A nanobody against NAD(P)H-dependent oxidoreductase subunit E

Let's begin with a phenylalanine on one of the target's helices, where several nanobody side chains meet. The target is NAD(P)H-dependent oxidoreductase subunit E from Murdochiella, possibly just one domain of it. Every structure and binding effect here is computed rather than measured.

The target: MKVKICTGTRCVFYGADNILDNVTDLKESLYEYPSVPEGADFEIELCSCDGTCKTSEKRIAPVVTIDGEKMTKATSPQVMERILDGLQEEE

The starting nanobody, numbered sequentially rather than by an antibody scheme: EVQLQASGGGFVQPGGSLRLSCAASGATSPDDRMGWFRQAPGKEREFVSAITNRYGERHYYADSVKGRFTISRDNSKNTVYLQMNSLRAEDTATYYCAWARLPYYDGPYEYWGQGTQVTVSS

The predicted pose of the binder on its target:
């Protein structure tokens, strides 16, 4: 599993730094989640803004992409739930 | 209810250093998110650096400043610093500190300072 977090200006303005902070803590504390298989893990990748949120009529920031699936207006609970769900499926 | 005072800007030659300060007052928390943004004339505001404390102190940097700038925080003084080294002409901008209170979670930076001017020119 690869979690890409956009660190462009609009994404950080709307909380991408907080998402990154929470996702980093989740990665470091996966052993505390009994539903997660032993040895499960994921990669965190930071990416630059691709310009999509600058050209959109409505806000899509923050943008998080998990295994190629783009999540717009992302929040920490949504991202963390998607990560945990994906790790349970990777047995 | 959070007021921010940024200071420490000035004129500096390329390769020089400056240290910006952002003092916060009002209803603040040690776990608040704090950041620096900058805006050059005719350009959009740009993220520079952020510091968080919810899970211990963590630092985030835009690629353009990584390795040259260092963010730090003094919680006893409610002050955030930006140490800027190896300054370049493209670092010329008004630098704004910004503050996002918990429990805003993933909410925007709501509170902004007036900014401090940094000019890098030979």
């Amino acid at each position: 599993m690869k979690v890409k977090i956009c660190t462009g200006t609009r994404c950080v303005f709307y909380g991408a730094d907080n998402i990154l902070d929470n996702v980093t803590d989740l990665k470091e504390s996966l052993y505390e989640y009994p539903s997660v298989p032993e040895g499960a893990d994921f990669e965190i990748e930071l990416c630059s803004c691709d310009g999509t949120c600058k050209t959109s009529e409505k806000r899509i920031a923050p943008v998080v992409t998990i295994d190629g699936e783009k999540m717009t207006k992302a929040t920490s609970p949504q991202v963390m739930e998607r990560i945990l769900d994906g790790l349970q499926e990777e047995e | 209810e959070v007021q921010l005072q940024a200071s420490g800007g000035g004129f500096v030659q390329p390769g020089g250093s400056l240290r910006l300060s952002c003092a916060a007052s009002g209803a603040t928390s040690p776990d608040d998110r704090m950041g620096w943004f900058r805006q050059a004339p005719g350009k959009e505001r740009e993220f520079v650096s952020a510091i968080t404390n919810r899970y211990g102190e963590r630092h985030y940097y835009a690629d353009s400043v990584k390795g040259r700038f260092t963010i730090s925080r003094d919680n006893s003084k409610n002050t955030v610093y930006l140490q800027m080294n190896s300054l370049r002409a493209e670092d010329t901008a008004t630098y704004y500190c910004a503050w996002a209170r918990l429990p805003y979670y993933d909410g925007p930076y709501e509170y902004w300072g007036q900014g401090t001017q940094v000019t890098v020119s030979s």

That phenylalanine is F13, and the binder's P108, Y109 and W112 lie against it. Further along, the target presents acidic D17, D21, D25 and E28, with N18 and N22 among them. Each design mutates the best binder so far, which we call the parent.

We start with R58Y+D106T. Per the model, it probably lowers affinity sharply. In the parent, CDR2's R58 forms salt bridges with the target's D21 and E28, and CDR3's D106 hydrogen-bonds to N18 and S76. The variant has no reliable pose. Tyrosine cannot supply arginine's charge, a plausible cause, though neither mutation is tested alone.

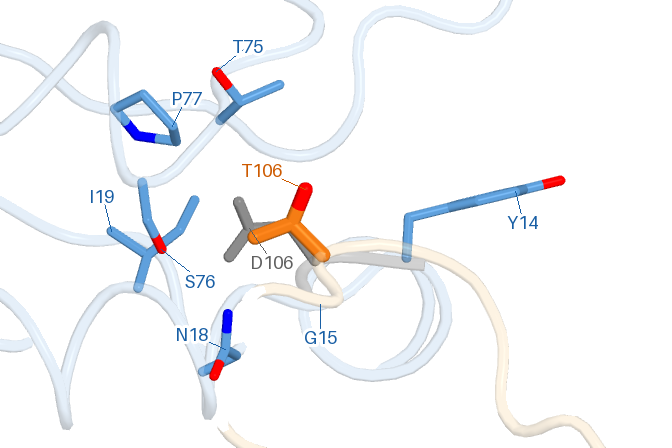
D106T near the target's N18, T75 and S76, with the old side chain gray, the new one orange and target residues blue. Dashes in these pictures mark polar contacts in a single prediction; only those that persist from model to model count as bonds in the text.

The L102S+P103G variant is built from the same parent and is predicted to bind far more strongly. Neither CDR3 position had a steady contact. Now S102 grazes the target's N18, and G103's backbone hydrogen-bonds to N18 and N22. Replacing proline frees a backbone NH and loosens the loop, which may let it reach these amides. This becomes the parent.

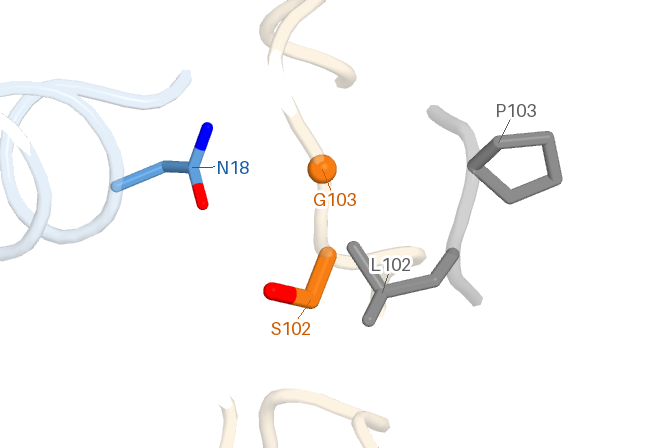
L102S+P103G beside the target's N18, with the old binder overlaid on the new pose.

For R33Y+S102H+G103Q+Y105S, binding probably deteriorates greatly. No dependable pose emerges. CDR1's R33 can no longer form its salt bridge to the target's D17, and larger residues at 102 and 103 may crowd the loop against N18.

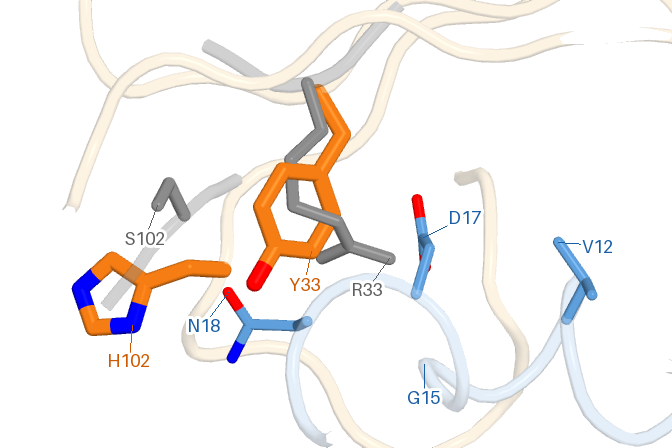
R33Y+S102H overlaid on the parent's pose, near the target's D17 and N18.

Predicted affinity after R54K+Y109W is about unchanged. The binder's position 54 only brushes the target either way. Tryptophan at 109 gives up tyrosine's hydrogen bond to D17 but makes one to V12's backbone, while keeping the packing and backbone bond with F13. It looks like an even trade, and the parent stays.

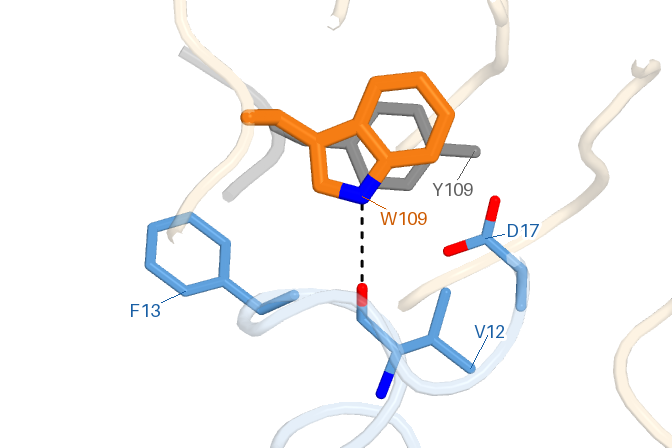
Y109W beside the target's V12, F13 and D17.

Per the model, T52N+D106Q probably leaves affinity much as it is. In CDR2, N52 keeps threonine's hydrogen bond to the target's D21 and adds one to D17. Q106 loses aspartate's contacts with T75 and S76 and holds N18 through its backbone. Gains and losses may cancel, and neither mutation is kept.

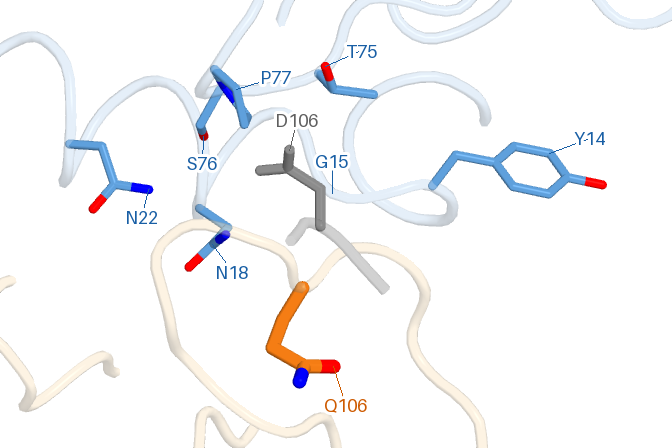
D106Q near the target's N18, T75 and S76.

The D106G+P108M variant is modelled as a stronger binder than its parent. G106 also lets go of T75 and S76 and bonds to the target's N18 through its backbone. M108 covers F13 and Y14 as proline did, and framework F37 now reaches F13. Flexible methionine may fit these rings better, though the credit belongs to the pair. We carry both forward.

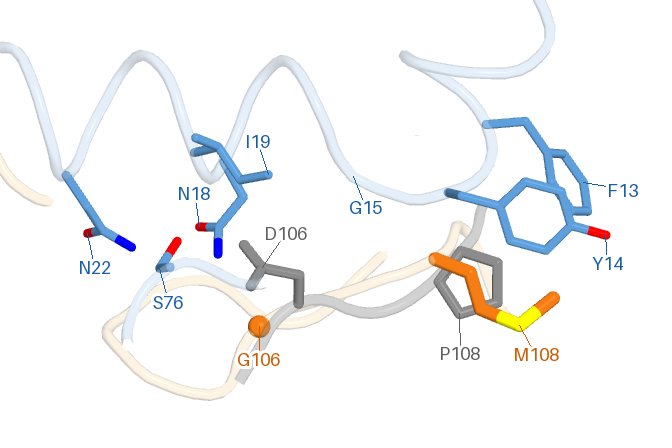
D106G+P108M near the target's F13, Y14 and N18.

For R33H+Y55G, binding probably deteriorates. H33 hydrogen-bonds to the target's D17 and D21, but the salt bridge is gone. G55 abandons tyrosine's contacts with D21, N22 and D25, and the binder's T52 loses D21 as well. New contacts from neighboring R54 apparently do not compensate.

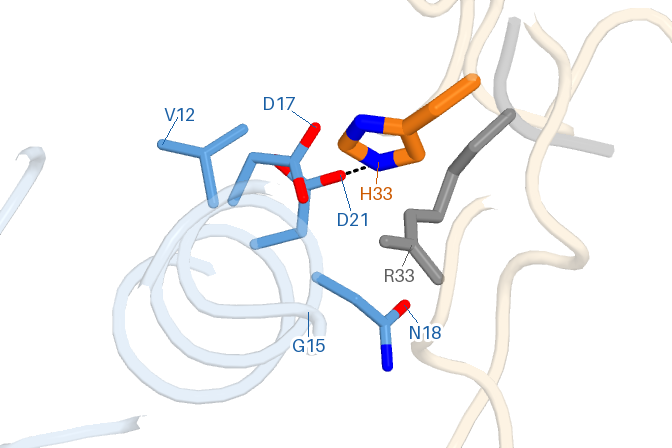
R33H near the target's D17, N18 and D21.

Predicted affinity after R33S+T52K+R101A+G106L is greatly reduced. The model cannot place this binder with confidence. Serine cannot replace R33's charge beside the target's D17, and bulkier residues at 52 and 106 may fit poorly against D21 and N18, but we cannot separate these effects.

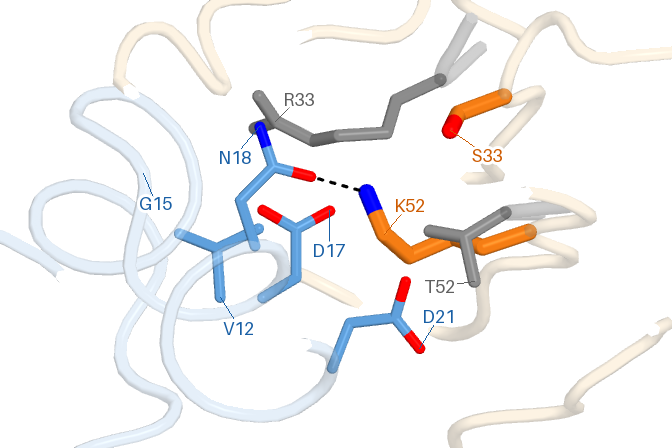
R33S+T52K near the target's D17, N18 and D21.

Per the model, S102R+Y109F probably weakens binding severely. Again there is no trustworthy pose. Phenylalanine lacks the hydroxyl that bonds to the target's D17, yet the tryptophan design gave up that bond at little apparent cost. Perhaps 109 needs some hydrogen-bond donor, or perhaps arginine is too large at 102.

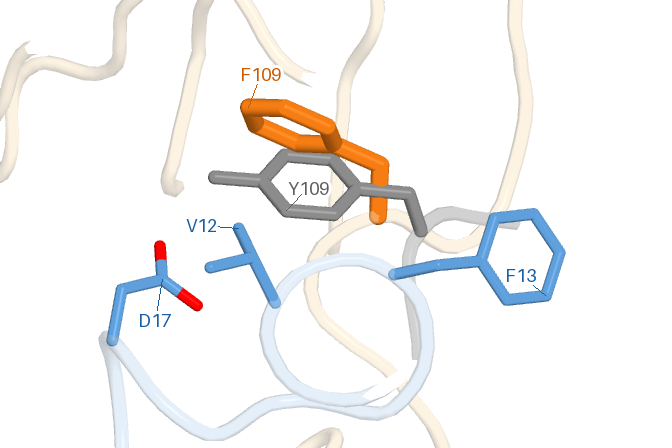
Y109F overlaid on the parent's pose, beside the target's V12, F13 and D17.

The M108L+Y109M variant is predicted to be a far weaker binder. It docks differently: L108 leaves the target's F13 and Y14 for T75, P77 and Q78, while M109 holds nothing steadily. This suggests that the original pair helps anchor CDR3 at F13.

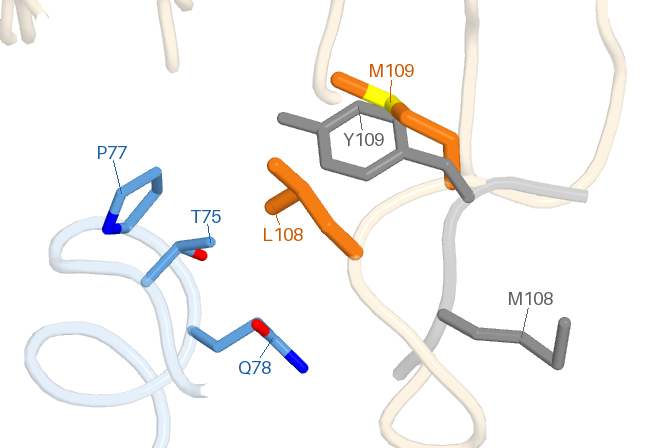
M108L+Y109M near the target's T75, P77 and Q78, with the old binder overlaid on the new pose.

For R33A+R101L+G103R+Y104L, binding probably falls steeply. The pose shifts, and none of the new residues keeps a steady contact. Gone are R33's salt bridge to the target's D17, G103's bonds to N18 and N22, and Y104's packing on P77 and M80.

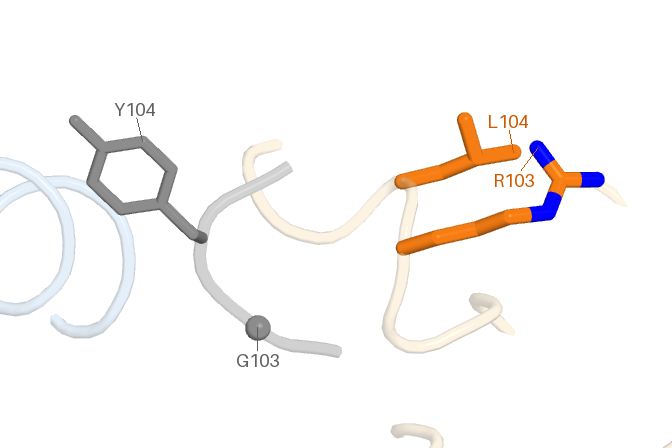
G103R+Y104L, with the old binder overlaid on the new pose and no target residue close enough to draw.

Predicted affinity after P30S+R54G+Y55N+Y104L is improved. S30 stays clear of the target, and G54 only skims it. N55 trades tyrosine's broad contact for packing and a backbone hydrogen bond at D25, while L104 keeps P77 but leaves M80. The binder's R58 gains a salt bridge to D25, so smaller CDR2 residues may let the loop settle better along the acidic helix. All four mutations enter the parent.

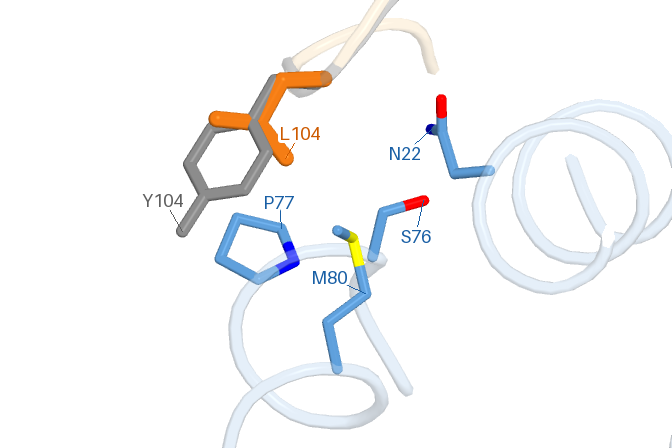
Y104L near the target's P77 and M80.

Per the model, R33N+N53P+R58P+G106P probably cuts affinity heavily. No convincing pose remains. The design removes the arginines that pair with the target's D17, D21, D25 and E28, and its prolines may distort both CDR2 and CDR3.

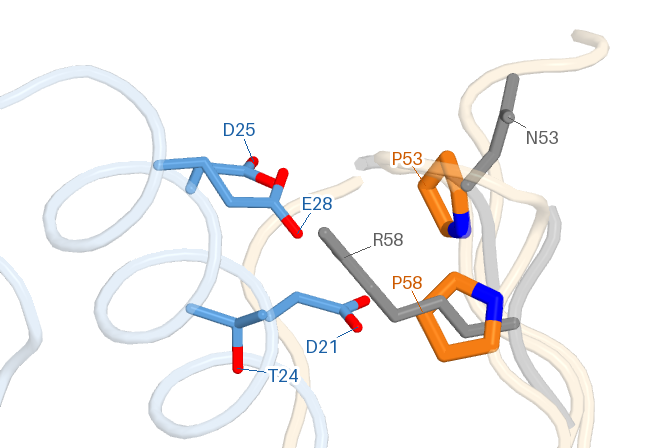
N53P+R58P overlaid on the parent's pose, near the target's D21, D25 and E28.

The N53L+Y109P variant is expected to bind far more weakly than the parent. Its placement is uncertain. The binder's N53 had only a glancing contact with D21, so suspicion falls on 109, where proline has neither an aromatic ring nor a backbone NH to offer the target's F13.

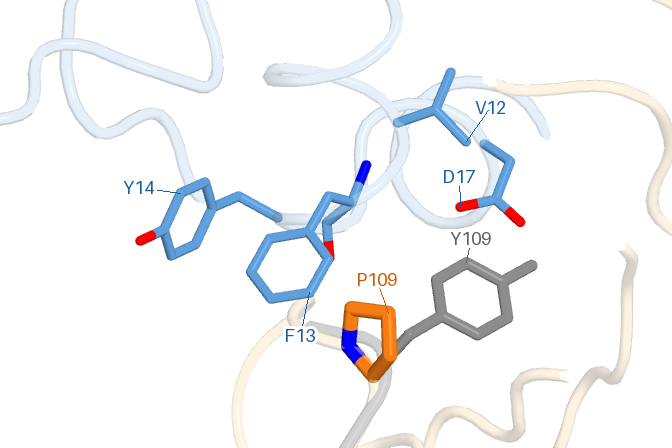
Y109P overlaid on the parent's pose, near the target's F13 and D17.

For R58K+L104Y+M108P+Y109E, binding probably deteriorates drastically. The model finds no settled pose. Y104 and P108 return from earlier parents, making the other mutations likelier causes. Glutamate at 109 would put negative charge beside the target's D17, and lysine may not span the acids as R58 does.

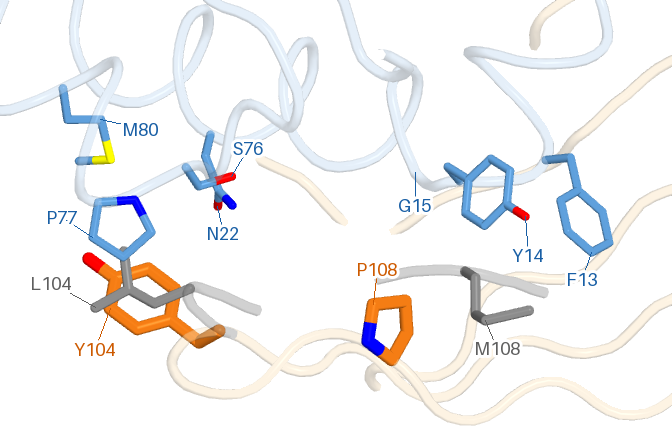
L104Y+M108P overlaid on the parent's pose, near the target's F13, Y14 and P77.

Predicted affinity after R33T+M108L is much reduced. This variant also lacks a reliable pose. Threonine cannot form a salt bridge with the target's D17, and branched leucine may suit F13 and Y14 less well than methionine. Each position has changed in other losing designs, so either could be responsible.

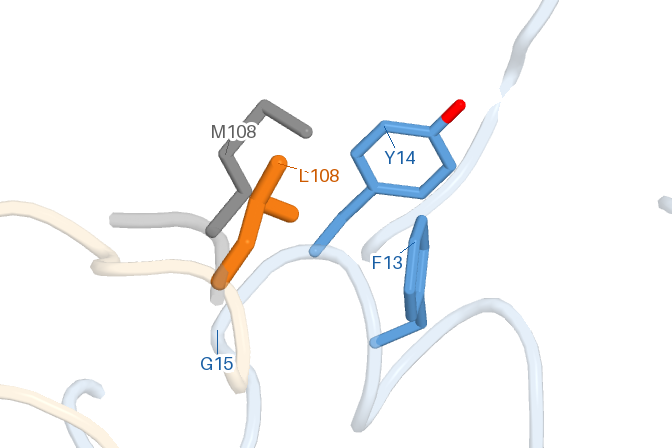
M108L beside the target's F13 and Y14.

The best design overall carries P30S+R54G+Y55N+L102S+P103G+Y104L+D106G+P108M. It has a confidently modelled interface and is predicted to bind far better than the starting nanobody.

Its sequence: EVQLQASGGGFVQPGGSLRLSCAASGATSSDDRMGWFRQAPGKEREFVSAITNGNGERHYYADSVKGRFTISRDNSKNTVYLQMNSLRAEDTATYYCAWARSGLYGGMYEYWGQGTQVTVSS

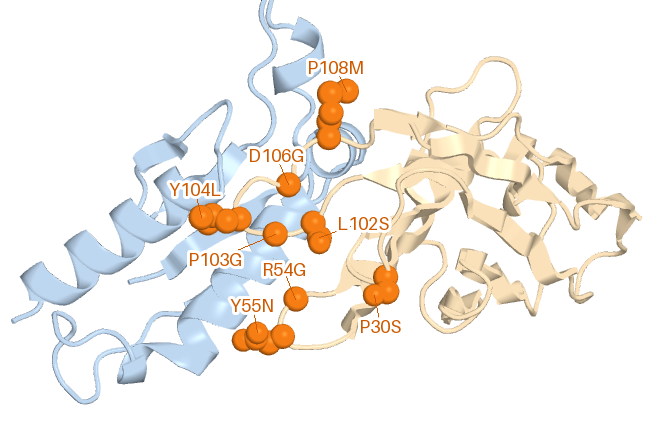
The final complex, with the target pale blue, the binder pale orange and side chains that differ from the start as orange spheres.

So what does this target want? The predictions favor a hydrophobic cradle around its F13: methionine at binder position 108, tyrosine or tryptophan at 109, and framework F37 and W112, with F47 covering nearby T9 and V12. Along the acidic helix they favor arginine at 33 for D17 and at 58 for D21, D25 and E28, supported by hydrogen bonds from T52 and Y60 to D21. Near N18 and N22, they favor a small residue at 102 and glycines at 103 and 106, with the backbone making the bonds.

They disfavor replacing either arginine, adding bulk at 102 or 103, or putting a nonaromatic residue at 109. Since every design changes several residues together, these remain inferences about individual positions.